Interface edits to a minibinder against RelE

The starting design was an 84-residue helical minibinder that rested its second and third helices against a largely helical face of the bacterial addiction module toxin RelE. Every structure and effect on binding described here was computed, not measured.

Target sequence: MRLRWTTPALRDFEELGDDIARENPAAAARVVTNMFDRTELLAKHPHVGRPGRVPGTRELVVTGTPYIIPYRVCGDVVQILAVLHGSRRWRDSFK

Starting binder: MKKYSKEDKELFEKVVEAAKEANKKEEFLDIKDFEDHFDSIKEIFDDVTDEAEKKAEKGEVDKEDYKIVLYRIKFIGSYRAQNQ

Predicted structure:
Amino acid sequence: MRLRWTTPALRDFEELGDDIARENPAAAARVVTNMFDRTELLAKHPHVGRPGRVPGTRELVVTGTPYIIPYRVCGDVVQILAVLHGSRRWRDSFK
Amino acid sequence: MKKYSKEDKELFEKVVEAAKEANKKEEFLDIKDFEDHFDSIKEIFDDVTDEAEKKAEKGEVDKEDYKIVLYRIKFIGSYRAQNQ
Repeated sequence: MRLRWTTPALRDFEELGDDIARENPAAAARVVTNMFDRTELLAKHPHVGRPGRVPGTRELVVTGTPYIIPYRVCGDVVQILAVLHGSRRWRDSFK
Repeated sequence: MKKYSKEDKELFEKVVEAAKEANKKEEFLDIKDFEDHFDSIKEIFDDVTDEAEKKAEKGEVDKEDYKIVLYRIKFIGSYRAQNQ
């Protein structure tokens, strides 16, 4: 399947990384690399995530982190929607 | 460090500069200039990121090492947004 990124998802990744890196660049590098590499695997394993809170979406739980990656499978495309902290309020919808 | 052609190193450096500019503008990188070389540029990013991760296990990553990780994300993410 093909993997597509949304602008909000890419922004979420970059903001997450920059926030961590202010205090700990080593932790930022590890967390961001791990999460990004996990999303790249969704092209081969699009159903590995759990059903998402938003209808029609799935969520990749990034093991070892508090982060969750909502995504949508549309035809032969896996669309990465966002990066969320699991202890924060979920979005009601994705654009 | 693995061997890369001079041509691939020059392209990698151009991609890093383009990713810096795209990050300042909060935009995707325009992938058209690089799409024919995606695999070789990605290989360099993967290697540099692997080295940064080894340093991170020792607590040795600085902010510049971290920024290379961000530029890899910008490059690959932009390719994934624009490649059909």

The binder's third helix supplied most of the interface, running from Tyr66 through a hydrophobic middle to Arg80. Its loop residues Phe28 and Val61 added contacts at the edges. Each round edited the template, meaning the best design so far.

Round 1 made Y66A, removing a tyrosine that lay against target Gly17, Asp18, Ala21 and Ala28 and hydrogen-bonded to Gly17 and Asp18. The variant ranked worse. It had no reliable pose, suggesting that the ring and hydroxyl helped seat the helix.

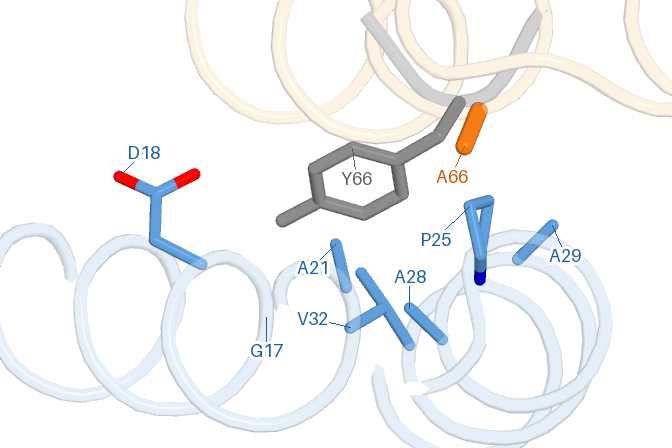
Y66A overlaid on the template's pose, with the old side chain gray, the new one orange and target residues, including Gly17 and Asp18, blue. Throughout, dashed lines are the polar contacts of just the one model drawn; the description keeps to bonds found in a majority of the models.

Round 2 tried I73P, where isoleucine touched target Val32 and Phe36. Predicted binding was reduced, and the binder's placement was uncertain. Proline lacks a backbone NH and probably disturbed the third helix.

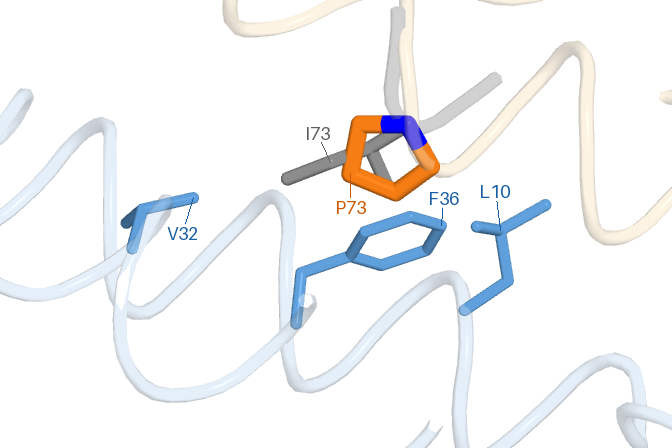
I73P overlaid on the template's pose near target Leu10, Val32 and Phe36.

Round 3 combined E7I and K54E, at positions without lasting target contact, with Y66A, at the tyrosine facing target Asp18. It ranked far worse and gave no dependable pose. The contacts do not explain why the loss exceeded that of Y66A alone.

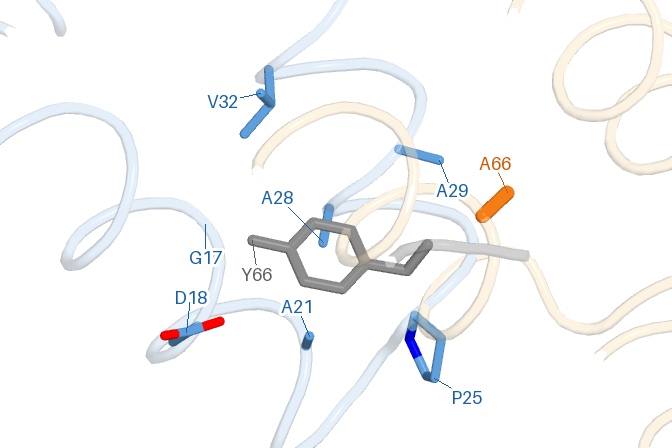
Y66A overlaid on the template's pose beside target Gly17, Asp18 and Ala21.

Round 4 made I73Y, K74R and R80N. The isoleucine had met target Val32 and Phe36, the lysine had paired with target Glu14, and the arginine had reached target Trp5 and Glu40. The variant came out behind in the prediction. Its pose was unresolved, and possible crowding by tyrosine cannot be separated from changes to the salt bridges.

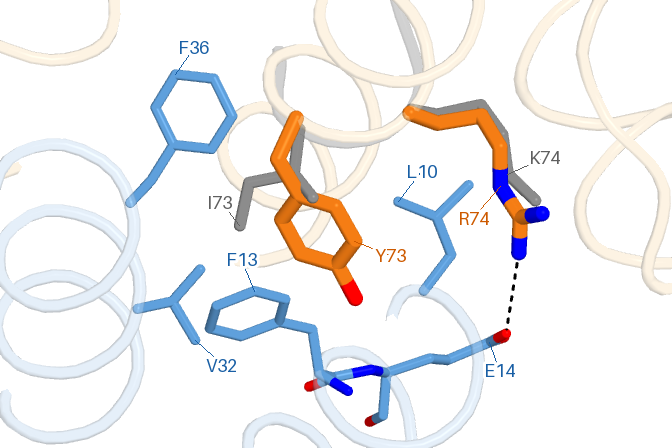
I73Y and K74R with target Glu14, Val32 and Phe36.

Round 5 introduced E53L in the second helix, where glutamate touched target Thr33. This ranked far better and became the template. Leucine nestled against target Ala29, Arg30 and Thr33, while binder Gln84 gained a backbone hydrogen bond to target Arg2. The methyl and methylene groups of this patch probably suit a nonpolar partner better than a carboxylate, which is costly to remove from water.

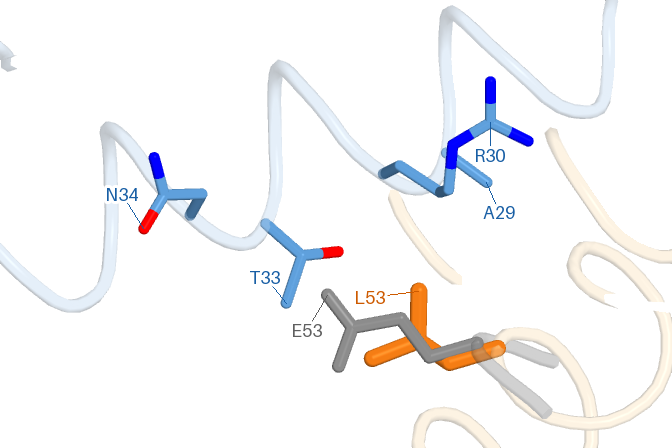
E53L with target Ala29, Arg30 and Thr33.

Round 6 applied Y66A to the new template, whose tyrosine still hydrogen-bonded to target Gly17 and Asp18. Predicted binding was greatly reduced, and no trustworthy pose emerged. Binder Leu53 apparently could not compensate for the missing ring.

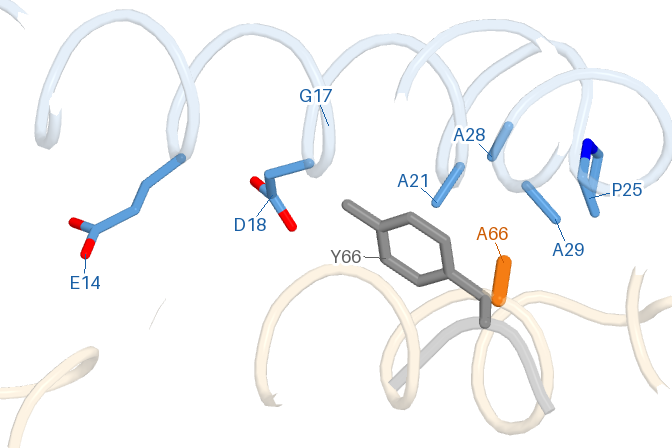
Y66A with target Gly17, Asp18, Ala21 and Ala28.

Round 7 made R80K, replacing the arginine that leaned on target Trp5 and formed a salt bridge with target Glu40. The result was a far poorer predicted binder. Lysine only grazed those residues and target Leu3 and Arg4. Since the charge was preserved, arginine's reach and flat guanidinium group were likely what mattered.

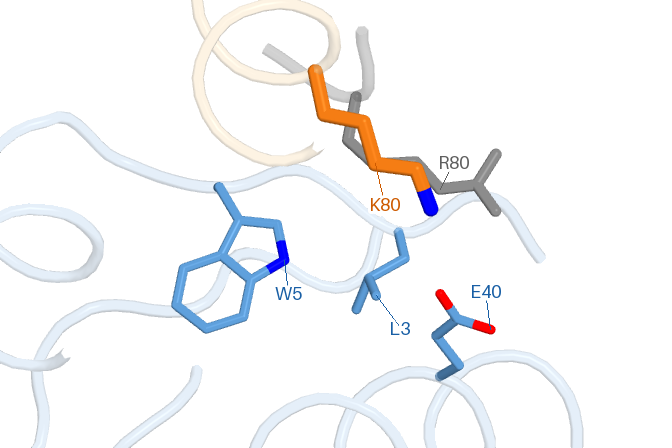
R80K with target Leu3, Trp5 and Glu40.

In round 8, K74E reversed the charge of the lysine paired with target Glu14. It came out far behind in the prediction. The new glutamate stayed against that residue, presumably turning attraction into repulsion.

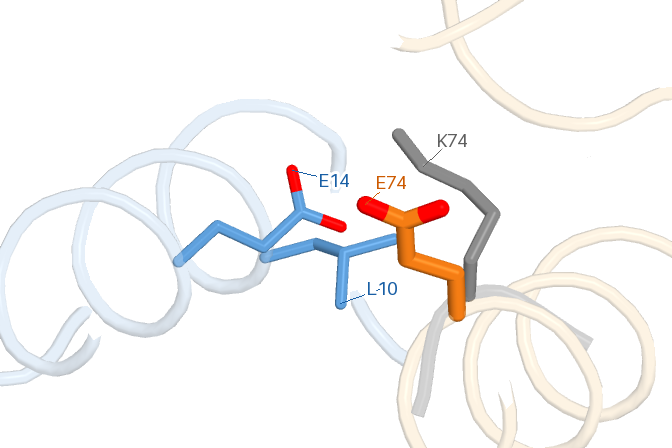
K74E with target Leu10 and Glu14.

Round 9 tried R80M, again at the arginine spanning target Trp5 and Glu40. The predicted effect was negative. Methionine touched target Leu3 instead, while binder Val69 and Gln84 lost their contacts with target Ala29 and Arg2, respectively. The new nonpolar contact may explain why losing the salt bridge cost less here than with lysine.

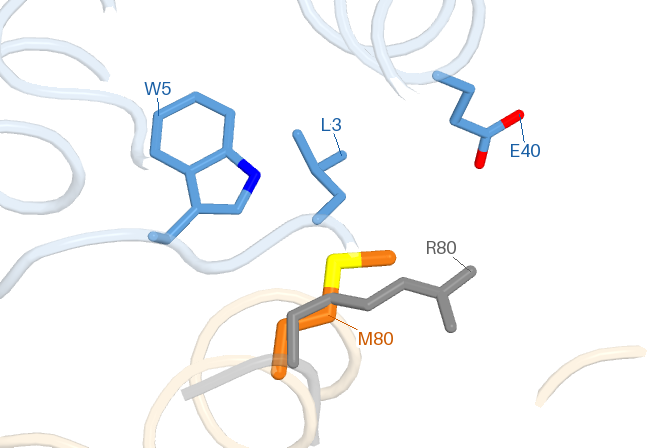
R80M with target Leu3, Trp5 and Glu40.

Round 10 made G77A, at a third-helix glycine that only brushed target Trp5, Leu10 and Phe36. Predicted binding was greatly improved, and the edit was carried forward. Alanine met target Trp5, probably filling a gap while steadying the helix. Binder Glu26 gained contacts with target Arg11, and binder Phe28 with target Thr6, although binder Arg72 let go of target Asp37, and binder Arg80 of target Trp5.

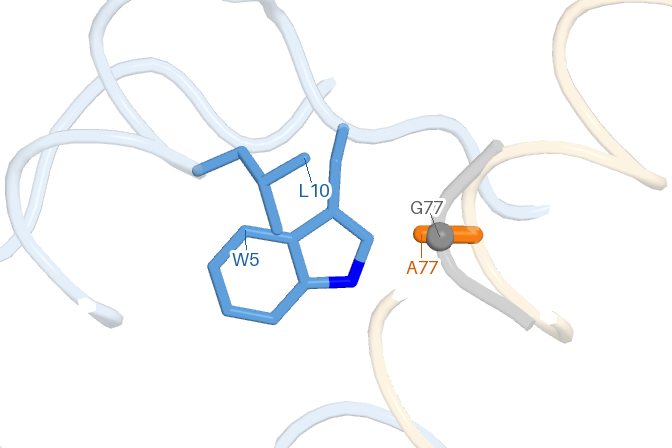
G77A with target Trp5 and Leu10.

Round 11 combined N23T, L53Q and R80V. The asparagine had skimmed target Glu14, the leucine had covered target Arg30 and Thr33, and the arginine had paired with target Glu40. The variant ranked far worse and could not be placed reliably. Giving up both a nonpolar contact and a salt bridge is a plausible cause, though the shares are unknown.

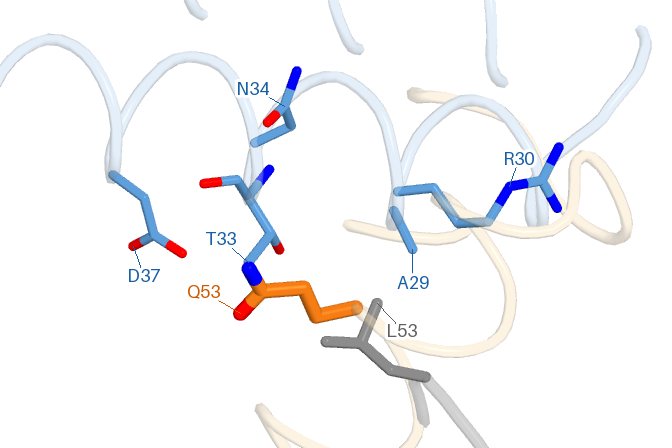
L53Q overlaid on the template's pose near target Ala29, Arg30 and Thr33.

Round 12 made E26W, K67R and L70M. The glutamate and lysine had formed salt bridges with target Arg11 and Asp18, respectively, and the leucine had touched target Phe13 and Glu14. This was a poorer predicted binder. Methionine kept leucine's contacts and added target Val32, but neither tryptophan nor arginine held on to the target, and binder Phe28 left target Thr6, Thr7 and Leu10. Those losses probably outweighed the gains.

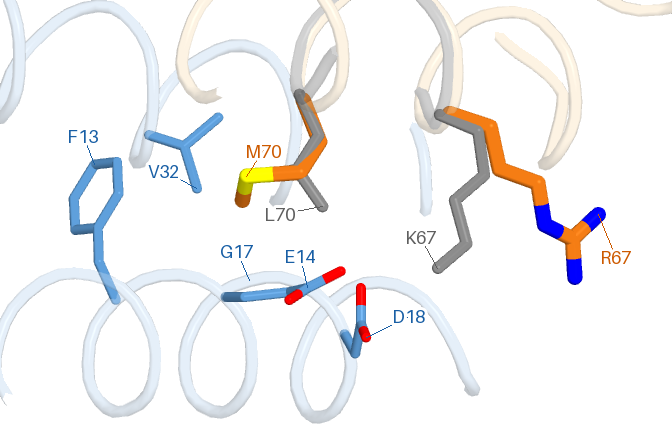
L70M and K67R with target Phe13, Glu14, Asp18 and Val32.

Round 13 brought together E26L, V61Y and K74N, where glutamate had engaged target Arg11, valine target Pro25 and Ala26, and lysine target Glu14. The predicted effect was strongly negative. Leucine and tyrosine both broadened their contacts, but the salt bridge to target Arg11 vanished, and asparagine offered target Glu14 only a hydrogen bond. Extra surface contact seemingly did not replace the charge pairs.

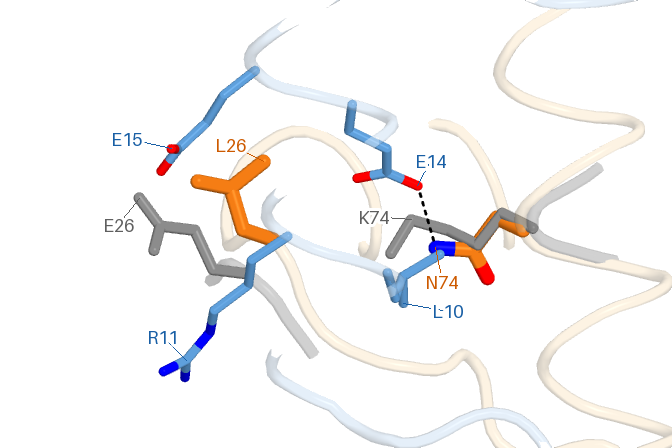
E26L and K74N with target Arg11, Glu14 and Glu15.

Round 14 tested E26G, at the loop glutamate that held target Arg11 through both side chain and backbone. Predicted binding was essentially unchanged, and the template stayed. Glycine kept the backbone hydrogen bond, and binder Gln84 gained one to target Arg4. This salt bridge therefore looked dispensable.

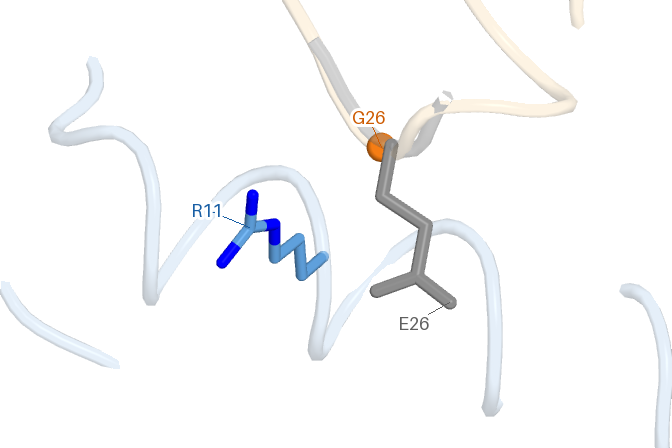
E26G with target Arg11.

Round 15 made Y66N, at a tyrosine that bonded to target Gly17 and Asp18 and lay among target Ala21, Pro25, Ala28 and Val32. It ranked far worse. Asparagine hydrogen-bonded to the backbone of target Pro25 and Ala29 instead, and binder Glu26 lost its backbone bond to target Arg11. A short amide probably cannot fill the space the ring occupied.

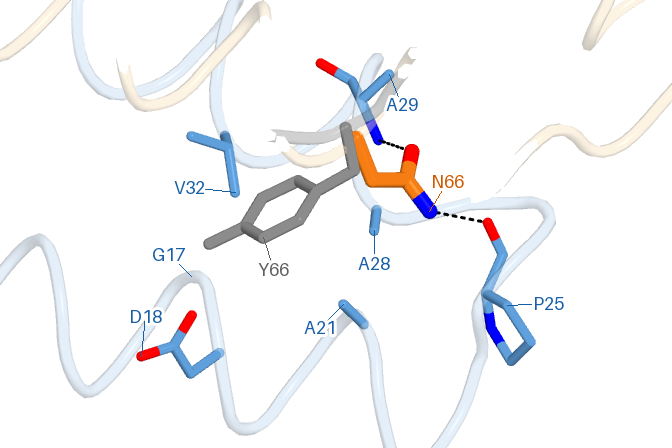
Y66N with target Gly17, Asp18, Pro25 and Ala29.

Round 16 combined E26G, D62S and A77L. The glutamate had held target Arg11, the aspartate had scarcely reached target Pro25, and the alanine had touched target Trp5. The variant came out ahead in the prediction and became the template. Glycine retained the backbone bond, serine stayed peripheral, and leucine reached both target Trp5 and Phe36. Fuller packing against those rings is a plausible reason, but A77L was not tested alone.

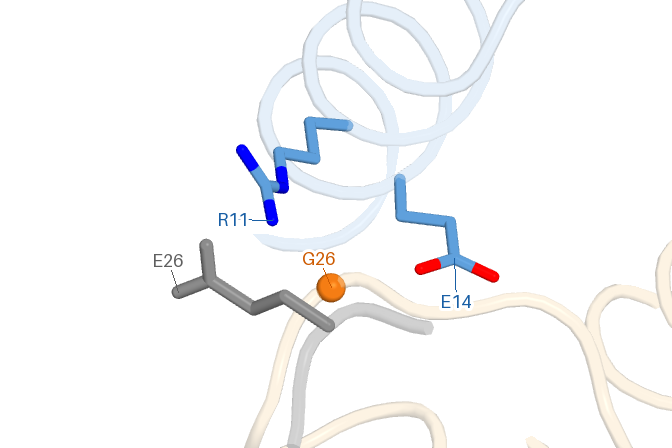
E26G with target Arg11 and Glu14.

Round 17 made Y66W, I73F and R80L. The tyrosine had bonded to target Gly17 and Asp18, the isoleucine had met target Phe13, Val32 and Phe36, and the arginine had paired with target Glu40. Predicted binding was sharply reduced. Phenylalanine kept isoleucine's contacts and added target Thr33, but tryptophan made none of tyrosine's hydrogen bonds, and leucine merely grazed target Leu3. The lost polar interactions probably contributed.

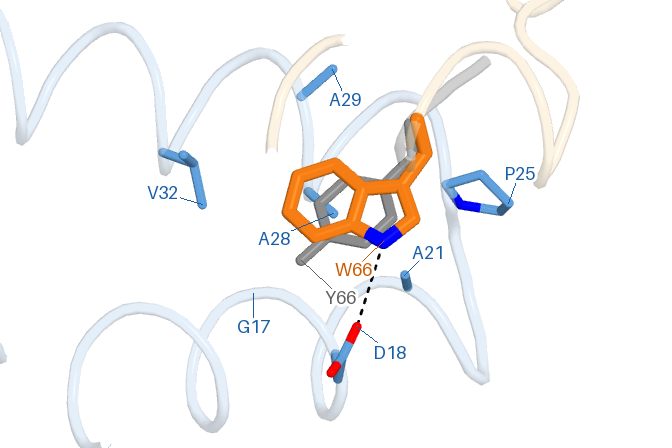
Y66W with target Gly17, Asp18, Ala21 and Ala28.

The best design came from round 16. It differed from the start by E26G, E53L, D62S and G77L, ranked far better than the start, and had a confidently predicted interface.

Final binder: MKKYSKEDKELFEKVVEAAKEANKKGEFLDIKDFEDHFDSIKEIFDDVTDEALKKAEKGEVSKEDYKIVLYRIKFILSYRAQNQ

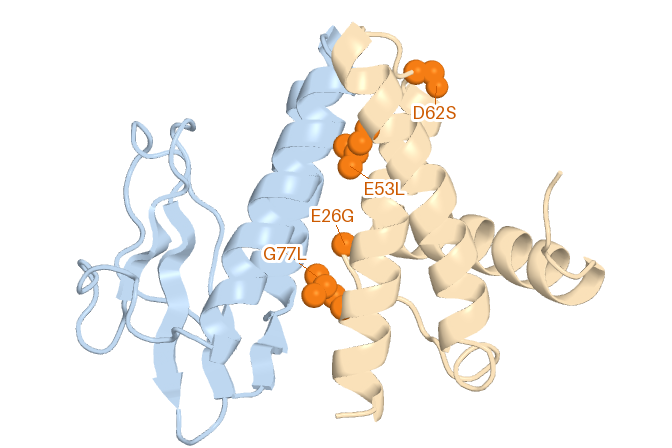
The final complex, with the target pale blue, the binder pale orange and side chains that differ from the start as orange spheres.

The predictions favor a hydrophobic core bordered by well-matched polar contacts. They favor tyrosine at binder position 66, where it fills space and hydrogen-bonds to target Gly17 and Asp18, along with binder Lys74 opposite target Glu14 and binder Arg80 opposite target Glu40. For the core, they favor binder Leu53 against target Ala29 and Thr33, binder Ile73 against target Phe13, Val32 and Phe36, and alanine or leucine at binder position 77 against target Trp5. Binder position 26 appears to need only its backbone to engage target Arg11. The predictions argue against shrinking binder Tyr66, placing proline in the middle of the third helix, setting an acid at binder position 74, or replacing binder Arg80, even with lysine.